Side-chain changes in a nanobody modelled against an ArsR family regulator

The target was an ArsR family transcriptional regulator from the Terrabacteria group, or possibly one domain of it: MHKDEAARGFAILANPNRVKICKMLYNKGDLSYDELHAIFEDEKALKDDLRTLIEGGFVVVIDKYSLRKGYVDSLMNFIKTPCGCTK

The starting binder was a nanobody of 119 residues: QVKLEESGGGLVQAGRSLRLSCAASEHLDSILQMGWFRQAPGKERESVAVIFRKFGSTSYADSVKGRFTISRDNAKKTLYLQMNSLKPEDTAVYYCAAFTFTDGFTRSWGQGTQVTVSS

Computed backbone of the complex, before any changes:
């Protein structure tokens, strides 16, 4: 993963509601739109946040909304991997 | 509402290839996520391959990784599934699906195309 890709991924998570959506999908598994809307009452904001997560590659929509756990792992592993910036 | 039409299905021998096509009624840039799903007789529908609008990211079912490739042609408004090294277990009705924002958060389905892989 290139640093520019990682920076874009972290910027997508730099929002309390998007972090909360990702946490719920990680810990509770796949959720329907109605299940998410039960927690996030502002429907316009929820739709905007889901769009951002889908466009950013965090969320896949099959029958329900699913977190791409492998992508999240890749972002965290970028931080954990020793920096190659010296060459 | 986006309209989807699948084609390219048929009867094929195991080990051979097919390419499925899905023609969309709208420019693909208006579609957040497109994918291929399949349903075998007596089984639940499963995701096969998904492609995201941004960054060209893809996601595949474990059972098809390394054998199937999803791609799109924006000029032709067409989504493709290249299916190589086909197995009898790949026999199913294959559906194209699109998740759009233009109709709210709704998923549009094609009519399906039958793929039958004989041993």

The site spanned helical residues of the target, including Lys47, Leu50, Arg51, Ile54 and Glu55, a strand running from Val59 to Val61, and nearby Ile62, Asp63, Tyr65 and Arg68. All structures and binding effects described here came from computation, not experiment. Numbering is sequential along each chain and follows no antibody scheme. Each mutant was built on the best design so far and compared with it. Mutations always refer to the binder, and the residues it contacted belong to the target.

The first mutant carried p.Lys54Leu in CDR2. The lysine's contacts were unknown, because the starting binder could not be placed reliably. The leucine form was predicted to grip the target more tightly and was kept. Leu54 lay against the target's Glu55 and Gly56 and made a backbone-to-backbone hydrogen bond with Glu55. A compact nonpolar side chain may have suited this close approach better than a long, charged one.

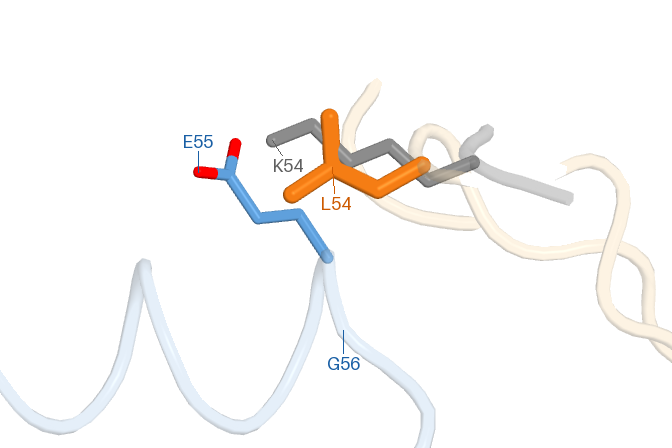
The p.Lys54Leu mutation beside the target's Glu55 and Gly56, with the old side chain gray, the new one orange and target residues blue. Throughout, dashed lines are the polar contacts of just the one model drawn; some don't hold up in repeat predictions, and the text doesn't count them.

The next mutant combined p.Ser59Lys in CDR2 with p.Arg107Lys in CDR3. Ser59 had touched the target's Arg68, while Arg107 had lain against Ile62 and Asp63, hydrogen bonding to the backbone of the former and forming a salt bridge with the latter. Predicted binding deteriorated, and no dependable pose emerged. A lysine near Arg68 may have been repelled, although the two mutations could not be judged separately.

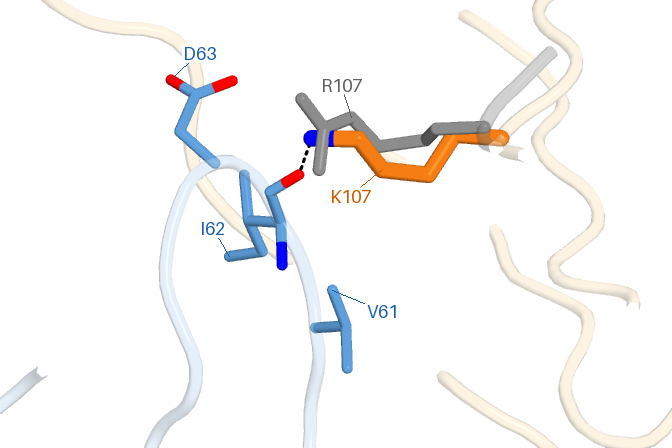
The p.Arg107Lys mutation with the target's Val61, Ile62 and Asp63.

In another pair, p.Leu32Tyr in CDR1 accompanied p.Phe105Trp in CDR3. Leu32 had rested on the target's Arg51, Ile54 and Glu55, and Phe105 on Lys47, Leu50, Arg51 and Ile54. With these swapped in, the design was modelled as a far weaker binder, and its position became uncertain. Both side chains had grown, so either might have crowded the helix.

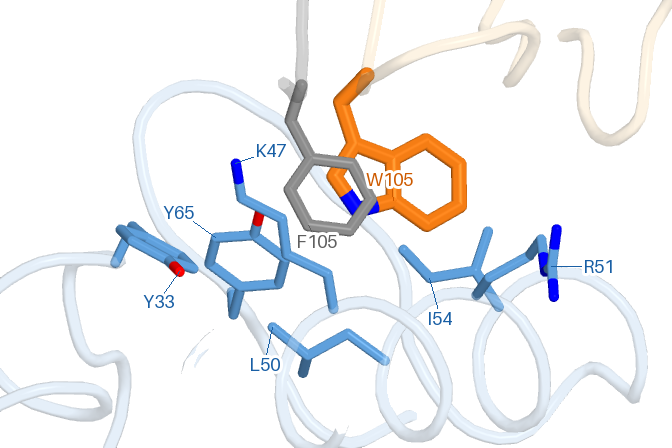
The p.Phe105Trp mutation with target residues including Lys47, Leu50, Arg51 and Ile54.

The mutations p.Phe52Leu and p.Phe105Met replaced two aromatic rings. Phe52, in CDR2, had contacted the target's Gly57, Val60 and Arg68, while Phe105 had faced the helix. With both changed, affinity was expected to decrease. No reliable complex was obtained. Losing the flat ring against Gly57 and Arg68 was one plausible cause, but the methionine could also have been responsible.

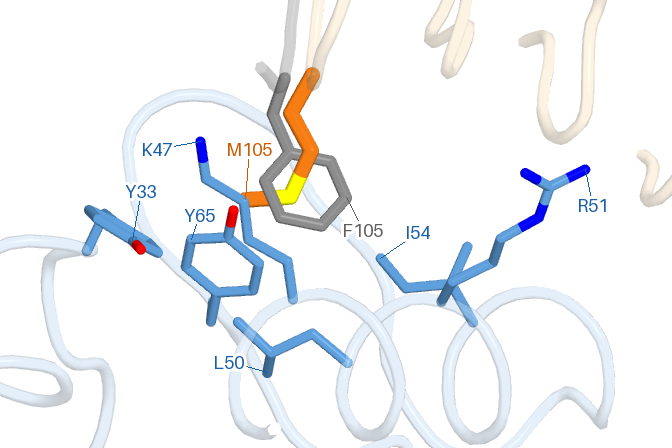
The p.Phe105Met mutation with target residues including Lys47, Leu50, Arg51 and Ile54.

The mutation p.Phe55Gly removed a CDR2 side chain that had leaned on the target's Arg8. The glycine form was predicted to hold the target less tightly and had no well-defined pose. Aromatic rings pair favorably with arginine, and glycine probably gave up that contact while making the loop more flexible.

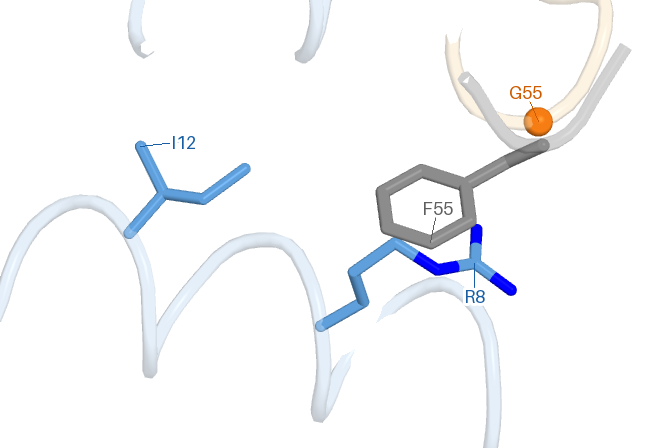
The p.Phe55Gly mutation near the target's Arg8 and Ile12.

In CDR1, p.Gln33Leu replaced a residue that had touched the target's Ile54 and Val60 and hydrogen bonded to the backbone of Val59 and Val61. Computed binding deteriorated sharply, and the binder could no longer be placed with confidence. Leucine has similar bulk but no amide, which suggested that the strand's backbone needed a polar partner despite its nonpolar side chains.

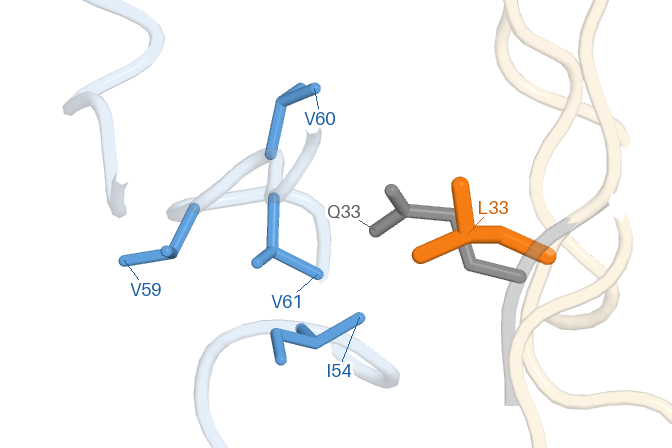
The p.Gln33Leu mutation with the target's Ile54, Val59, Val60 and Val61.

The mutation p.Arg53Lys altered a CDR2 residue that had lain against the target's Glu55 and formed a salt bridge with it. The swap gave a weaker binder in the prediction. Lys53 kept both interactions, but its charge sat close to the target's Arg51, and the binder's Phe99 lost contact with Tyr65. Unfavorable placement of the positive charge may have outweighed new contacts from the binder's Leu54 to Arg8 and Thr58 to Arg68.

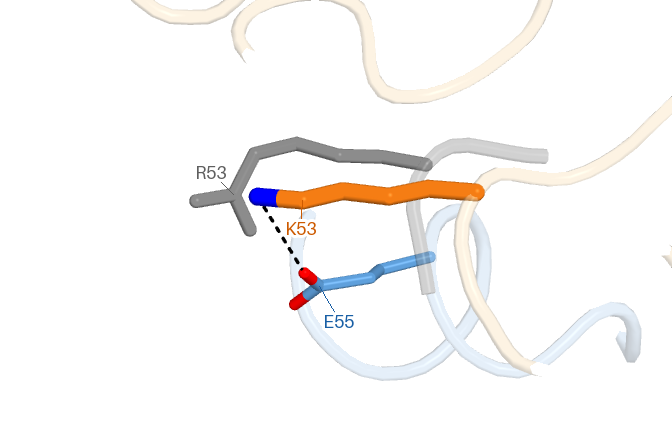
The p.Arg53Lys mutation beside the target's Glu55.

Two CDR3 mutations followed, p.Phe99Leu and p.Arg107Pro. Phe99 had touched the target's Ile54, Val61 and Tyr65, and Arg107 had engaged Ile62 and Asp63. Affinity was expected to increase, and both were carried forward. Leu99 still met Ile54 and Val61, Pro107 settled against Val61, and the binder's Arg53 gained a backbone hydrogen bond with Glu55. The Asp63 salt bridge and some CDR3 contacts with Lys47 and Leu50 were lost. A closer nonpolar fit or a stiffer loop may have compensated, though neither mutation could be credited alone.

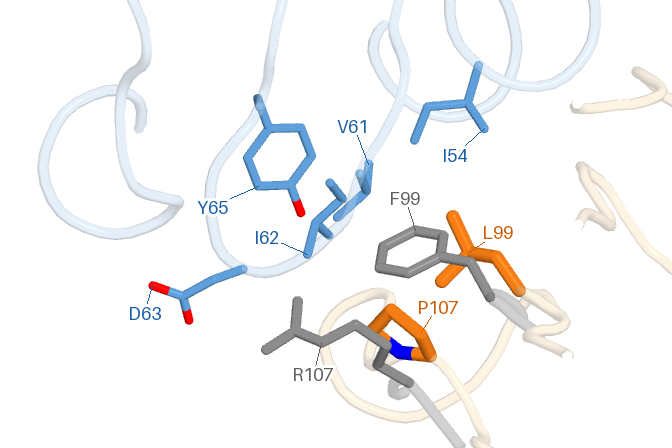
The p.Phe99Leu and p.Arg107Pro mutations with the target's Ile54, Val61, Ile62, Asp63 and Tyr65.

With p.Leu32His, a polar ring replaced the leucine lying on the target's Arg51, Ile54 and Glu55. This form was predicted to grip less tightly. His32 touched and hydrogen bonded to Glu55 but left the other two, and the binder's Arg53 lost its backbone bond to Glu55. The new polar contact, even with gains elsewhere, apparently did not repay the lost nonpolar cover of the helix.

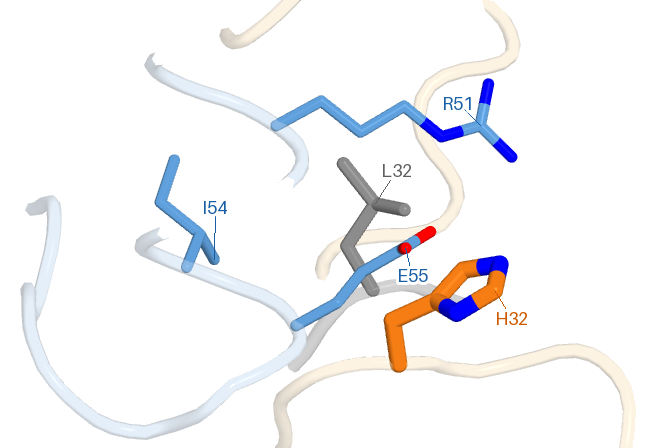
The p.Leu32His mutation with the target's Arg51, Ile54 and Glu55.

The mutation p.Met34Val changed a CDR1 residue that had no persistent contact with the target. Predicted binding improved, and the valine was retained. It made no lasting contact either, and the binder's Gln33 lost its hydrogen bond to Val59. The contacts did not explain the gain, which may have arisen within the nanobody's own fold.

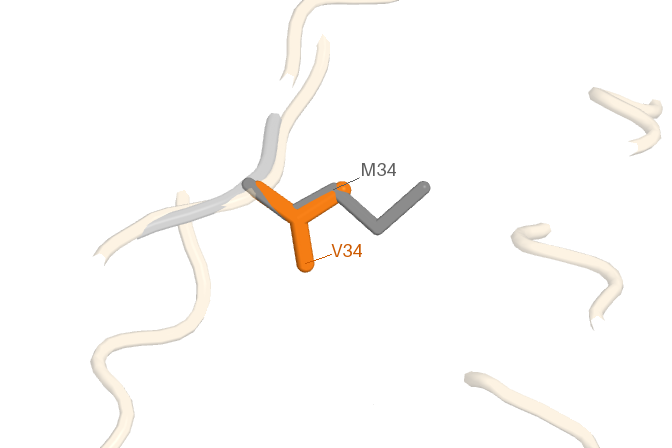
The p.Met34Val mutation, with no target residue close enough to be drawn.

Next, p.Leu54Tyr enlarged the residue lying against the target's Glu55 and Gly56. The result was modelled as a much weaker binder. Tyr54 kept those contacts, reached Arg8 and Ile12, and added a hydrogen bond to Glu55. However, the binder's Arg53 lost its backbone bond to Glu55, Gln33 left Ile54, and Phe37 left Val60. The larger ring perhaps drew the binder toward the target's N-terminal region at the expense of the central site.

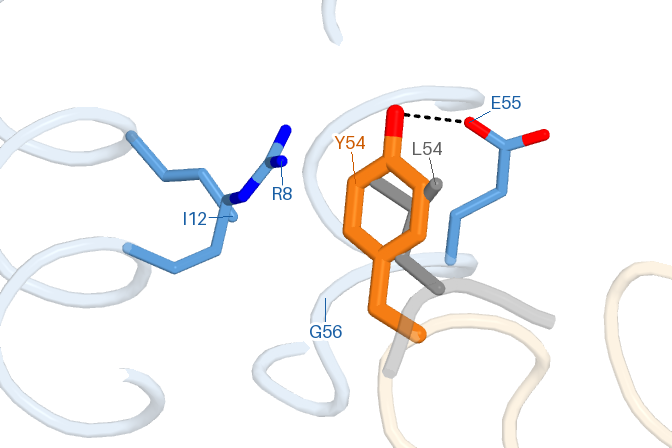
The p.Leu54Tyr mutation with the target's Arg8, Ile12, Glu55 and Gly56.

The mutation p.Arg53His replaced the arginine that held the target's Glu55 through close contact, a salt bridge and a backbone hydrogen bond. Affinity was expected to fall. His53 only grazed Glu55, probably because histidine is shorter and mostly uncharged.

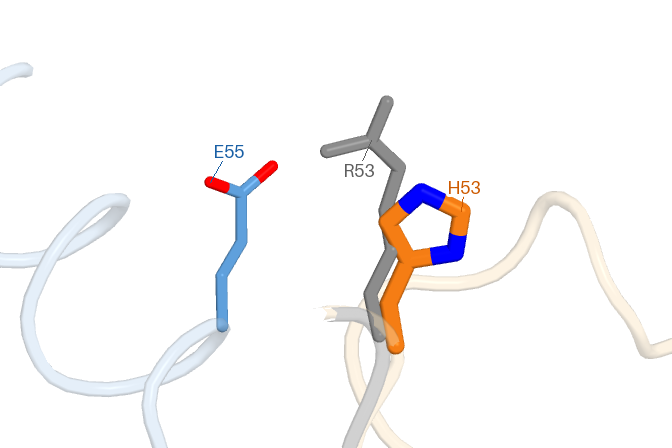
The p.Arg53His mutation beside the target's Glu55.

A further mutant joined p.Arg53Glu with p.Phe105Tyr. Arg53 had paired with the target's Glu55, and Phe105 at this stage touched Lys47, Arg51, Ile54 and Tyr65. This form was predicted to grip far less tightly, and no trustworthy pose was found. Repulsion between the new glutamate and Glu55 was a likely contributor, although the tyrosine's share remained unknown.

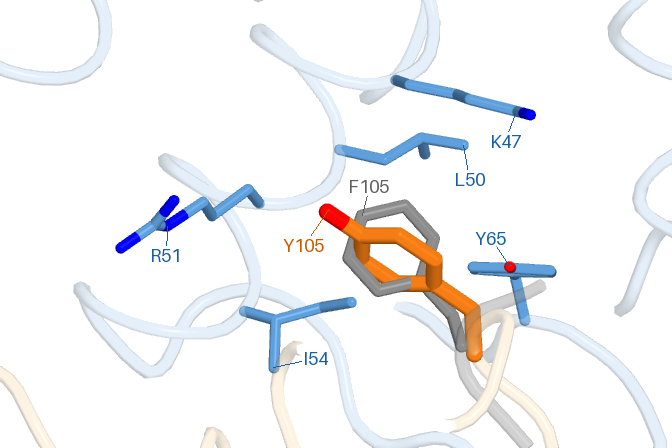
The p.Phe105Tyr mutation with the target's Lys47, Leu50, Arg51, Ile54 and Tyr65.

On its own, p.Phe105Pro removed the same ring from the target's Lys47, Arg51, Ile54 and Tyr65. Computed binding improved, and the proline was kept. Pro105 touched the target's Tyr33, and its backbone hydrogen bonded to Tyr65. The binder's Phe101 gained Lys47 and Leu50, while Gln33 exchanged Ile54 for Val61 and Phe37 left Val60. Proline may have reshaped CDR3 so that Phe101 could cover the helix, which the larger residues tried at position 105 might have hindered.

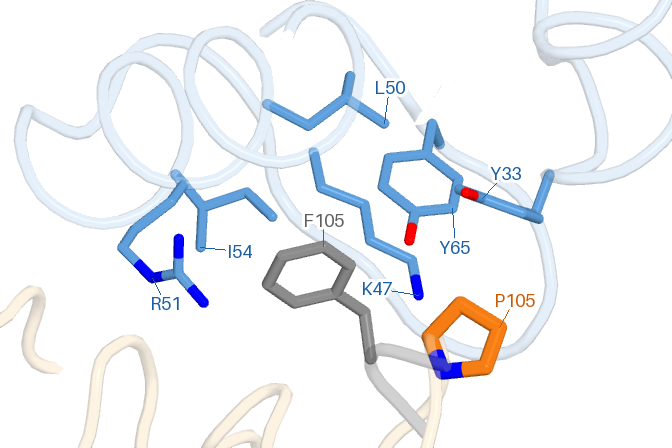
The p.Phe105Pro mutation with target residues including Tyr33, Lys47, Leu50 and Tyr65.

The pair p.Arg53Phe and p.Pro107Ile replaced the binder's salt-bridge partner for Glu55 and the proline resting on the target's Val61. These swaps gave a far weaker binder in the prediction, with no settled pose. Loss of the charge, loosening of CDR3, or both could have accounted for it.

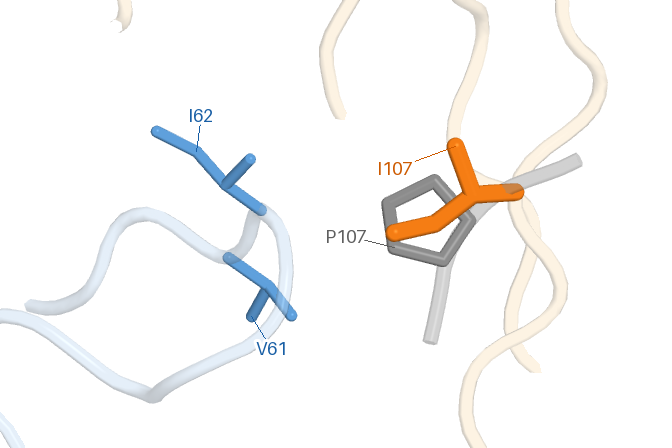
The p.Pro107Ile mutation with the target's Val61 and Ile62.

In CDR2, p.Val50Glu was combined with p.Leu54Pro. Val50 had only brushed the target's Val60, whereas Leu54 had contacted Glu55 and Gly56. Affinity was expected to drop steeply. Glu50 remained marginal, and Pro54 touched Glu55 but lost Gly56 and the backbone hydrogen bond. The binder's Arg53, Ser59 and Leu99 also lost contacts. Proline has no backbone NH to donate, which offered one explanation, but a charge near Val60 could also have been costly.

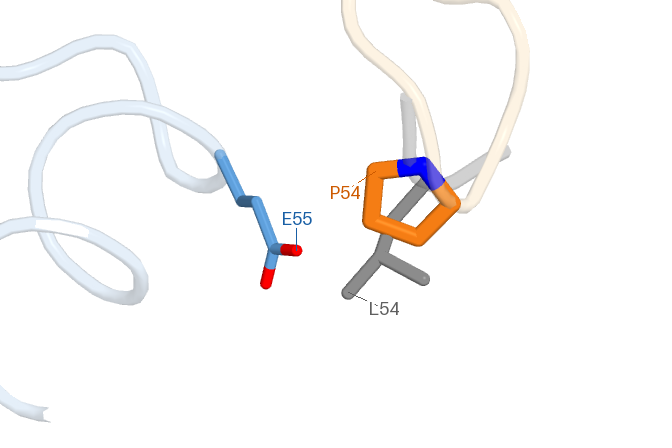
The p.Leu54Pro mutation beside the target's Glu55, with the old binder laid onto the new pose.

The mutation p.Pro107Leu replaced only the proline on the target's Val61. The leucine form was predicted to grip much less tightly. Leu107 lay against Ile62 instead. Although CDR3 gained hydrogen bonds to Lys47 and Arg51, the binder's Gln33 lost its side-chain packing with Val61, Arg45 with Ile62, and Arg53 with Glu55. Proline's compact shape and backbone restraint therefore seemed more important than nonpolar character alone.

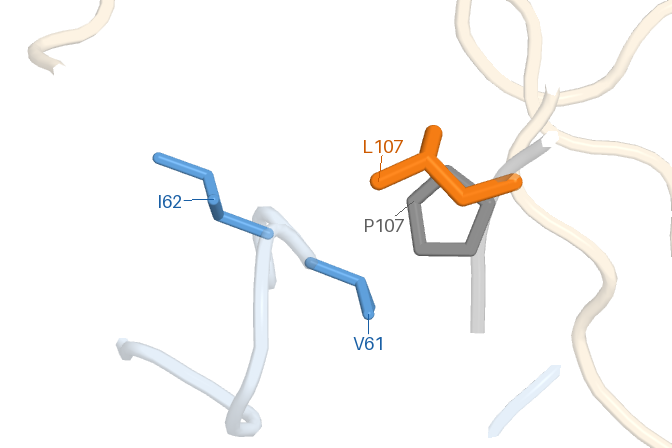
The p.Pro107Leu mutation with the target's Val61 and Ile62.

The best design overall carried p.Met34Val, p.Lys54Leu, p.Phe99Leu, p.Phe105Pro and p.Arg107Pro. It had a confidently modelled interface and was predicted to bind far better than the starting nanobody.

Its sequence was: QVKLEESGGGLVQAGRSLRLSCAASEHLDSILQVGWFRQAPGKERESVAVIFRLFGSTSYADSVKGRFTISRDNAKKTLYLQMNSLKPEDTAVYYCAALTFTDGPTPSWGQGTQVTVSS

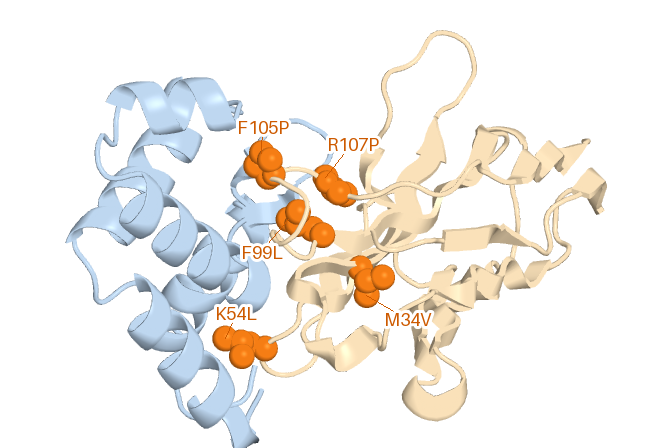
The final complex, with the target pale blue, the binder pale orange and side chains that differ from the start shown as orange spheres.

Taken together, the predictions favored a binder that paired its backbone with the target's Glu55, using arginine at position 53 for the salt bridge and a moderately sized leucine at 54. They favored glutamine at 33 to hydrogen bond to the strand at Val61, leucine at 32 against the helix, and an aromatic ring at 55 against Arg8. In CDR3, the preferred arrangement placed Leu99 on Ile54 and Val61 and Phe101 across the helix, with prolines at 105 and 107. Valine at 34 helped without touching the target. The binder's Phe52 and Ser59 met Arg68, and framework residues Phe37, Arg45 and Trp109 surrounded Ile62, but none of these was tested alone.

The predictions disfavored removing the amide at 33 or the ring at 55, substituting lysine or histidine at 53, and introducing histidine at 32, tyrosine at 54 or leucine at 107. Added contacts were a poor guide when they came at the cost of existing ones around the target's Glu55 and Val61.